Q: The target is a SnoaL-like domain-containing protein from Myxococcia, possibly just one domain of it: MPTAEQMRSVLNRYLQGVTDHNVDAVLALLDDDVSVEDPVGGSAGTHVVGRDAVGEFFRKGFSRSQPHPTLTGPIHTTPGHEAAMAFTLGLTLGGQASEVDVIDVVEFNDAGKIVRLRAFWNPNEIRPAG

The starting binder is a nanobody, numbered sequentially along its chain: EVQLVESGGGLVQAGGSLRLSCAASGSTSGLAISRWYRQAPGKQRELVASINSEGRTNYVDSVKGRFTISRDNAENTLYLQMNSLKPEDTAVYYCWDLDVGLGLRQYWGQGTQVTVSS

Here is the predicted structure of the unmutated complex.
């Protein structure tokens, strides 16, 4: 089981991989059976399962919106295998700088890989940046 | 897949008005934010106005008070009412929509020309 420090380290590397638009760096942190909900919302959200499908989801997202997350507080760990973080997500949409606030809730497996990531945000709350 | 088609552009004298329309067709249920952009010759495309699904609007300063963005959700049609037009408003106007489905897919129309003569 990952320690709190290990979960924090993985999430910082995840955020850096997203900032760098480096799909391989993000994929290195994921379990083969990872699932991602981004945003959470059932049929109104997006749910992707499997490391290859999640990699394609990130590749498309990076090329479409050039995301840039900035933490707005510390990464919150638990005595278990879950952690959460809040950040402002910068996006470029139609060439216009935009942003939205997000909370990620992340679950890890025994090897310290991300096995589930749930991103809480609403696209209607995307706002111009600056 | 979503297709966007603009119409309503044309030649107008300074001080005049035009209304642009953008009809959306296809799988439109995931569209969350709609915007108008414009591109003058030799310049970068710029945001003009935006509207979200709750009706909240935003405008670039140079068009505030003159332009109004609106959306008819029943007709899947985005509008831009342009009043008090100036030669500086001359550009190709593009509609843009954001689909909140898989990966925040963005759609562009082909553009409609607006020319404002002095």
């Amino acid at each position: 089981m990952p320690t709190a420090e290990q979960m924090r380290s993985v999430l910082n590397r995840y955020l850096q991989g997203v900032t760098d638009h480096n799909v391989d760096a993000v994929l290195a942190l994921l379990d083969d059976d990872v699932s991602v909900e981004d945003p959470v919302g059932g049929s109104a959200g997006t749910h992707v399962v499997g490391r290859d499908a999640v990699g394609e989801f990130f590749r498309k997202g990076f090329s479409r919106s050039q995301p840039h997350p900035t933490l707005t507080g510390p990464i919150h760990t638990t005595p278990g295998h879950e952690a959460a973080m809040a950040f402002t997500l910068g996006l470029t949409l139609g060439g216009q700088a935009s942003e939205v606030d997000v909370i990620d809730v992340v679950e890890f497996n025994d090897a310290g890989k991300i096995v589930r990531l749930r991103a809480f945000w609403n696209p209607n709350e995307i706002r111009p940046a600056g | 897949e979503v297709q966007l088609v603009e119409s309503g552009g044309g030649l107008v004298q300074a001080g005049g008005s035009l209304r642009l329309s953008c009809a959306a067709s296809g799988s439109t249920s995931g569209l969350a934010i709609s915007r108008w952009y414009r591109q003058a010759p030799g310049k970068q495309r710029e945001l003009v106005a935006s509207i979200n699904s709750e009706g909240r609007t935003n405008y670039v300063d140079s068009v505030k008070g003159r332009f109004t963005i609106s959306r008819d959700n029943a007709e899947n049609t985005l509008y831009l009412q342009m009043n008090s037009l100036k030669p500086e408003d001359t550009a190709v106007y593009y509609c843009w929509d954001l689909d909140v489905g898989l990966g925040l897919r963005q759609y562009w129309g082909q553009g409609t020309q607006v020319t404002v003569s002095s």

How does it sit?

A: Every structure and binding outcome here comes from computation, not measurement. The binder's R35, Y37, W96, L98, Q106 and W108 gather around the target's L93 and G94. In CDR2, N52 and S53 hydrogen-bond to the target's N124, while CDR3 reaches the target's R64, W121 and P123. This design is our current lead.

Q: In CDR1, R35 hydrogen-bonds to the target's S98 and L93 backbone. Does R35→K undermine what the current lead does well?

A: Yes, predicted binding falls sharply. Lysine only grazes the target's L93 and Q96, and new contacts elsewhere don't compensate. The charge is preserved, so arginine's longer reach and forked hydrogen-bonding tip probably matter.

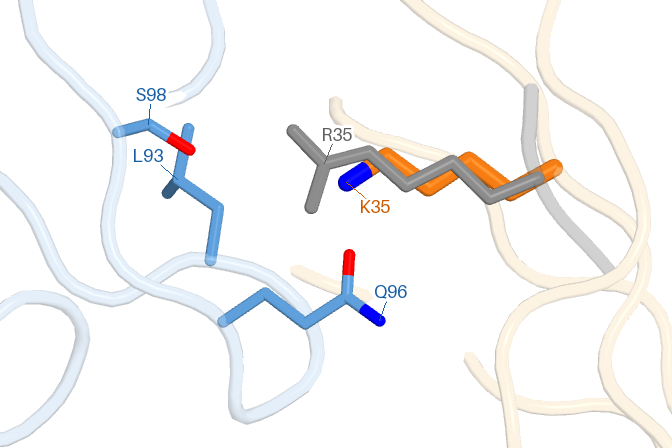
R35→K near the target's L93, Q96 and S98, with the old side chain gray, the new one orange and target residues blue. The close-ups each come from a single predicted structure, whose polar contacts are dashed; the text follows the consensus of the predictions, so the two can differ.

Q: S53 bonds to the target's N124, while CDR3's L104 and R105 rest against the target's W121 and R64. Would you expect S53→I, L104→G and R105→S together to help engagement?

A: No, they should hinder it severely. The mutant has no reliable modelled placement. Losing the serine hydroxyl and trimming two packing side chains could each contribute, but their effects can't be separated.

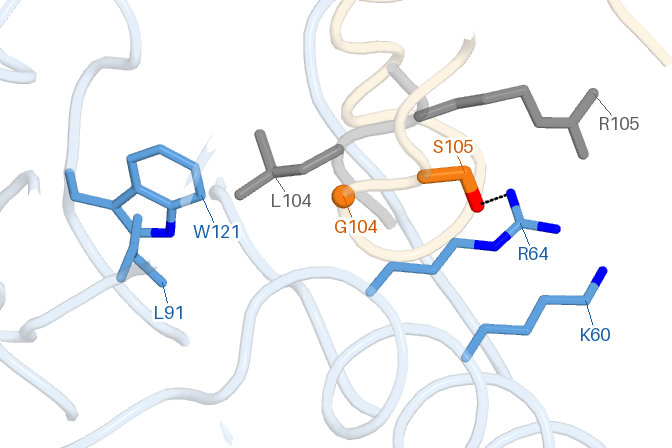
R105→S and L104→G with the target's K60, R64, L91 and W121.

Q: N52 hydrogen-bonds to the backbone of the target's N124. What happens with N52→D?

A: Predicted binding gets much weaker. Aspartate still touches N124 but loses the bond, plausibly because it lacks asparagine's donor group. The binder's R35 and Y37 also lose bonds, to the target's S98 and L93 respectively.

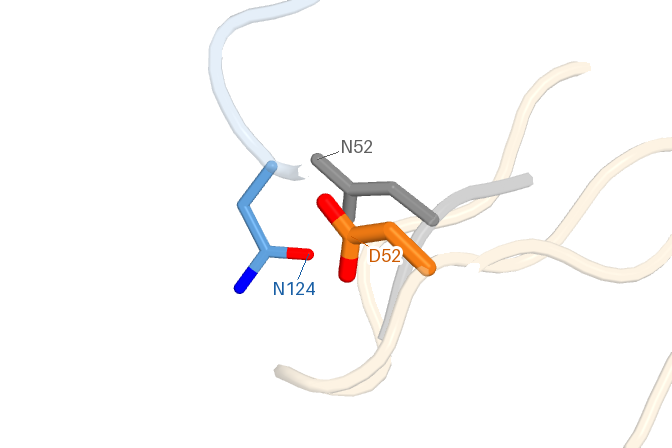
N52→D beside the target's N124.

Q: R35 bonds to the target's L93 and S98, CDR2's R56 skims the target's N124, and R105 lies against the target's R64. Do R35→K, R56→V and R105→L cost us anything?

A: Yes, a great deal of predicted binding, and no dependable pose emerges. R35→K is damaging alone and may be explanation enough, so we learn little about the other two.

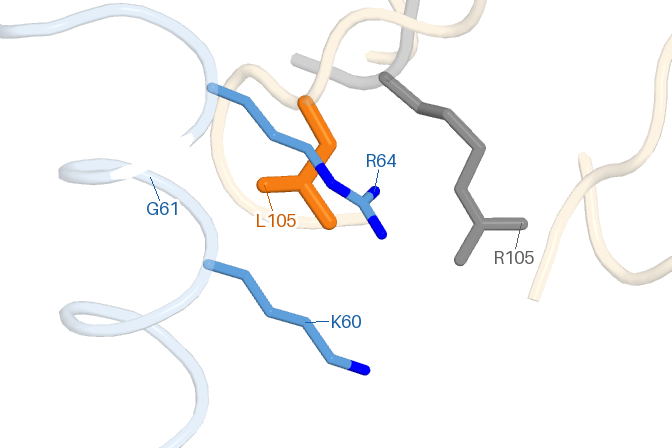
R105→L near the target's K60, G61 and R64.

Q: In CDR3, L98 packs against the target's L93, G101 brushes its T46, and G103 brushes its F57, G61 and R64. Rate L98→P, G101→L and G103→E: helps, hurts or neutral?

A: The set is predicted to hurt badly, leaving the binder's placement uncertain. Adding proline and replacing two flexible glycines may prevent the loop from taking its bound shape, though no single substitution can be blamed.

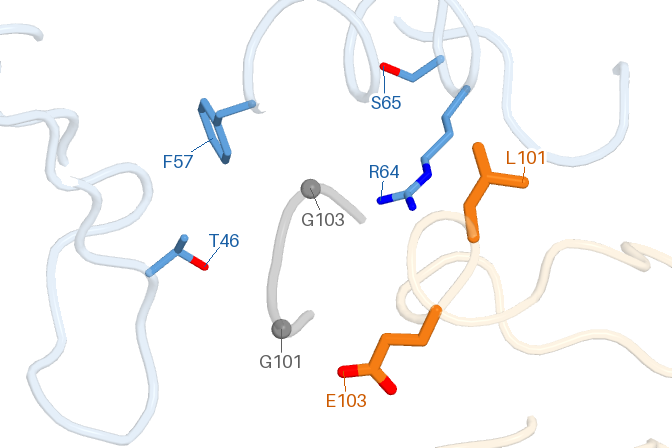
G103→E and G101→L laid onto the earlier design's pose, with the target's T46, F57, R64 and S65.

Q: L104 leans on the target's W121. How would you rate L104→Q as a modification?

A: Most likely neutral for predicted binding. Glutamine makes only glancing contact with the target's G61, R64, S65 and W121, and the binder's Y37 loses its bond to the target's G94. Leucine's packing here appears dispensable. The current lead stays.

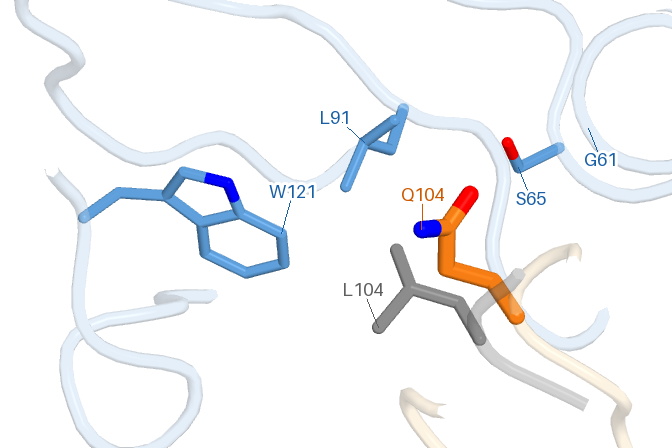
L104→Q among the target's G61, S65, L91 and W121.

Q: CDR3's Q106 hydrogen-bonds to the backbone of the target's R64 and G94 and touches its L93. Does Q106→F undermine the current lead?

A: Yes, heavily, according to the prediction. Phenylalanine rests on R64 but cannot replace those bonds, and the binder's L98 loses its packing on L93. Glutamine's amide probably ties two separate stretches of the target to the loop.

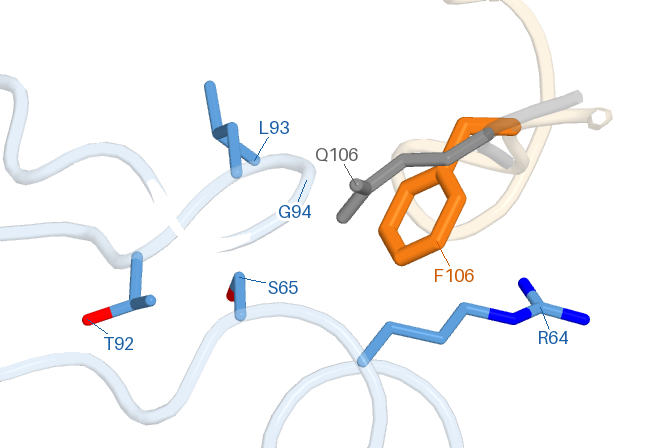
Q106→F with the target's R64, S65, T92, L93 and G94.

Q: R105 packs against the target's R64, putting two positive charges close together. Would you expect R105→K to help?

A: No, predicted engagement seems unaffected. Lysine also lies along R64, and although the close approach of charges eases, it remains positive. Either long side chain seems to serve, and the substitution isn't kept.

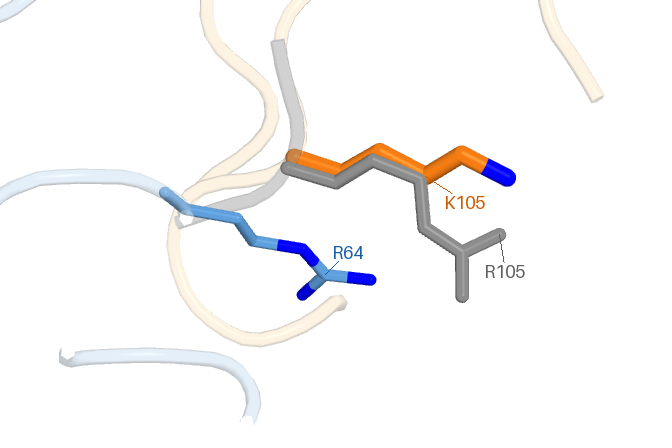
R105→K beside the target's R64.

Q: CDR1's I33 touches the target's I126, while L98 and L104 touch the target's L93 and W121. What happens if we go with I33→F, L98→N and L104→F?

A: Binding is predicted to weaken. F33 reaches the target's L93 and I126, and F104 spreads over its S65, L91, L93, W121 and I126, but N98 makes no lasting contact. Losing leucine's hydrophobic packing at 98 may outweigh the additions, or the rings may crowd the site. More contact need not mean a better fit.

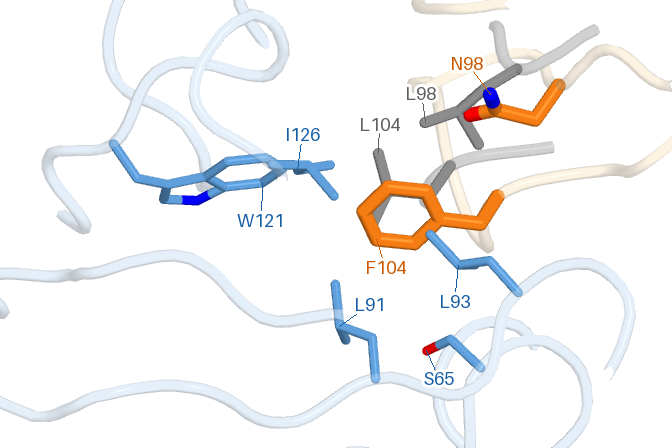
L104→F and L98→N with the target's S65, L91, L93, W121 and I126.

Q: CDR2's N58 only just reaches the target's P128. Does N58→Y cost us any binding?

A: No, it gains predicted binding, and this mutant becomes the current lead. Tyrosine packs against P128, although the binder's Y37 loses its bond to the target's G94. Aromatic rings sit well against proline, which probably explains the gain.

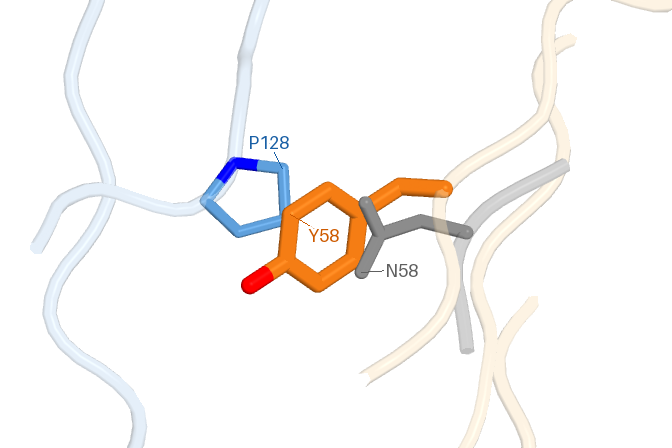
N58→Y beside the target's P128.

Q: In the current lead, I33 touches the target's N124, L102's backbone bonds to the target's R64, and L104 contacts the target's L91 and W121. Do I33→L, L102→G and L104→I help, hurt or leave things neutral?

A: They are predicted to be neutral, so none is adopted here. L33 touches the target's I126, the backbones of G102 and G103 bond to the target's T46, and I104 takes over the backbone bond to R64 while touching the target's S65. The loop seems to exchange one set of contacts for a comparable one.

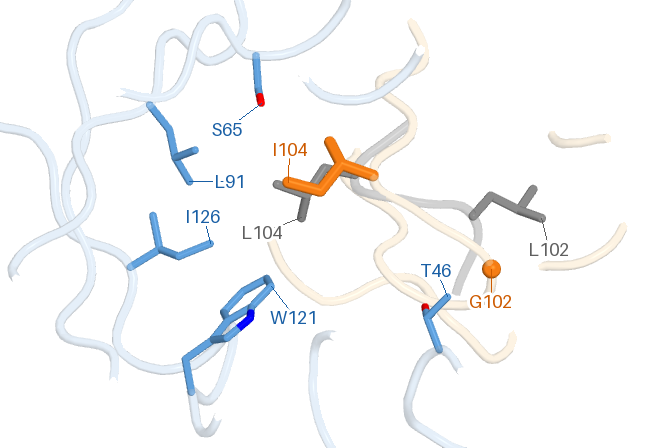
L104→I and L102→G with the target's T46, S65, L91, W121 and I126.

Q: CDR3's D99 has no consistent target contact, L102 bonds to the target's R64, and L104 touches the target's L91 and W121. Rate D99→A, L102→G and L104→I.

A: Most likely beneficial: predicted binding improves, and all three enter the current lead. G102 and G103 again bond to the target's T46, and I104 to its R64. G102 adds a backbone-to-backbone bond with the target's G45, and the binder's V100 packs against the target's W121.

A99 makes no steady contact either. Compared with the previous mutant, this one both removes the aspartate and retains I33, so either difference could matter. Glycine's flexibility may let the loop settle closer to the target.

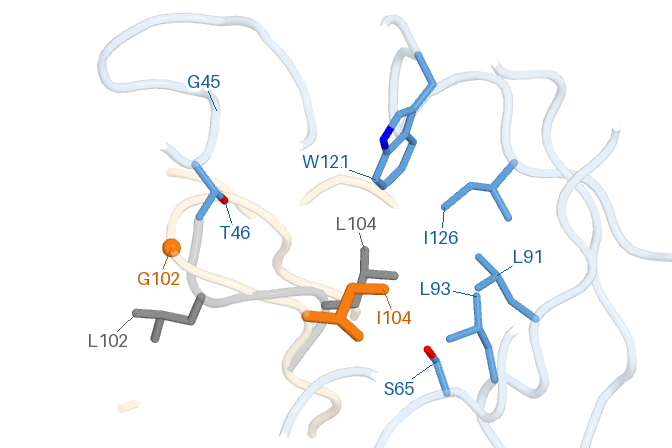
L104→I and L102→G with the target's G45, T46, S65, L91, L93, W121 and I126.

Q: R35 still bonds to the target's L93 backbone and S98. Does R35→S undermine the current lead?

A: Yes, predicted binding declines. Serine holds no stable contact, presumably because it is too short to reach either partner. The binder's I33 gains packing on the target's I126, but that doesn't make up the loss.

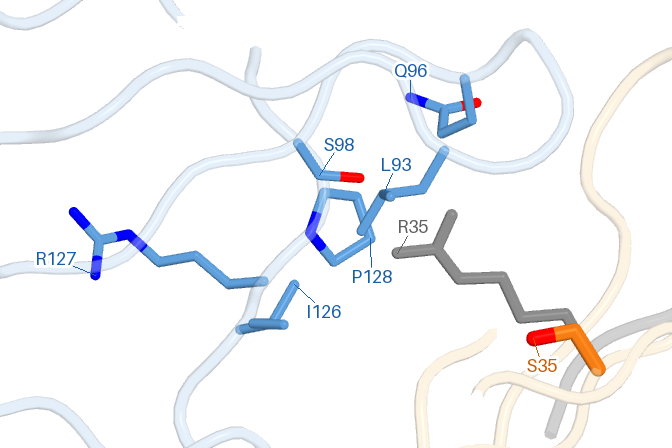
R35→S with the target's L93, Q96, S98, I126, R127 and P128.

Q: CDR1's A32 grazes the target's P123 and N124, R35 bonds to its L93 and S98, and CDR3's V100 packs against its P39, W121 and P123. Would you expect A32→G, R35→K and V100→P to help?

A: No, they should greatly hinder engagement, and the modelled pose is no longer trustworthy. R35→K is again a suspect. Proline might also distort CDR3, but this mutant can't establish that.

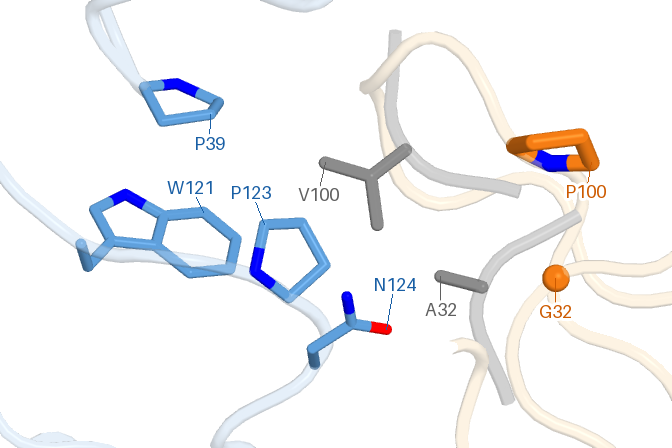
V100→P and A32→G laid onto the earlier design's pose, with the target's P39, W121, P123 and N124.

Q: Y58 rests against the target's P128. What happens with Y58→R?

A: Predicted binding gets weaker. Arginine also packs on P128, so the contacts alone don't explain the drop. A flexible, charged chain may simply match proline less well than a flat aromatic ring does.

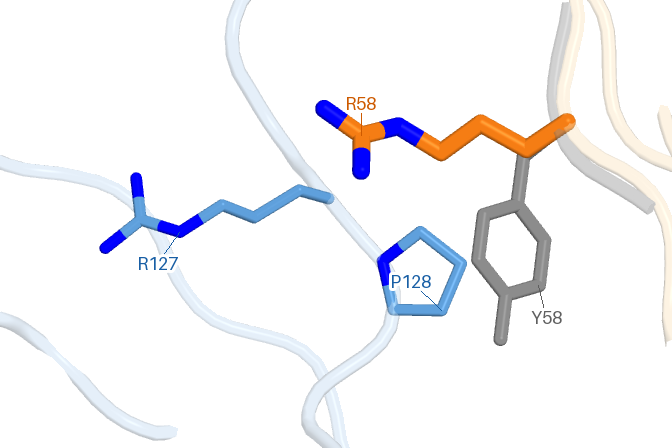
Y58→R near the target's R127 and P128.

Q: With R35 bonded to the target's L93 and S98 in the current lead, does R35→K alone cost us anything?

A: Yes, the predicted loss is large. Lysine keeps no steady contact, and the binder's L47 loses its packing on the target's P128. Gains by the binder's I33, Y37 and I104 don't rescue it. Arginine's hydrogen bonds still appear essential, though the contacts don't explain why lysine costs more than serine.

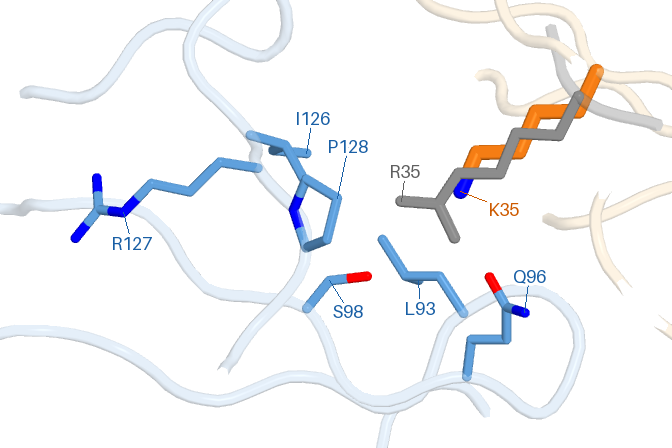
R35→K with the target's L93, Q96, S98, I126, R127 and P128.

Q: Which design comes out best overall?

A: The one carrying N58→Y, D99→A, L102→G and L104→I. It has a confidently modelled interface and is predicted to bind far better than the starting design: EVQLVESGGGLVQAGGSLRLSCAASGSTSGLAISRWYRQAPGKQRELVASINSEGRTYYVDSVKGRFTISRDNAENTLYLQMNSLKPEDTAVYYCWDLAVGGGIRQYWGQGTQVTVSS

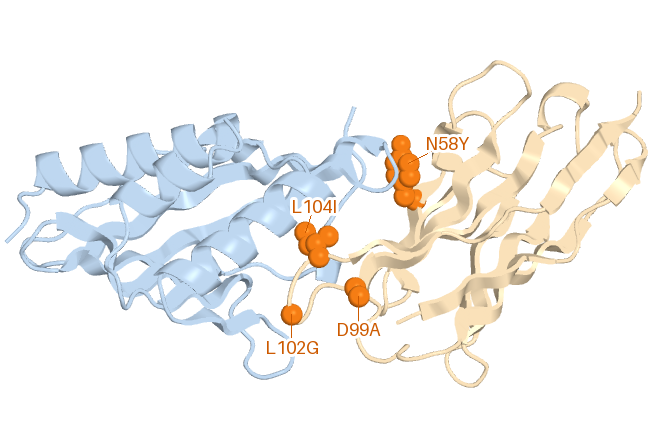
The whole final complex, with the target pale blue, the binder pale orange and side chains that differ from the start as orange spheres.

Q: What does this target want from a binder?

A: The predictions favor precise hydrogen bonding, much of it to the target's backbone. That means arginine at binder position 35 for the target's L93 and S98, asparagine at 52 for its N124, and glutamine at 106 for its R64 and G94. The binder's S53 also bonds to N124, though it is never changed alone.

Around those anchors, the favored design places tyrosine at 58 against the target's P128, and the binder's Y37, W96, L98 and W108 around the target's L93 and G94. In CDR3, V100 meets the target's P39, W121 and P123, while glycines at 102 and 103 bring the backbone to the target's G45 and T46. The substitutions at 99, 102 and 104 are supported only as a set. Position 104 tolerates glutamine, and 105 tolerates lysine.

The predictions argue against lysine or serine at 35, aspartate at 52, arginine at 58 and phenylalanine at 106. They also suggest caution with prolines or added bulk in CDR3, although that evidence comes from combined substitutions. Above all, they disfavor giving up an anchoring hydrogen bond for a side chain that merely keeps the charge or shape.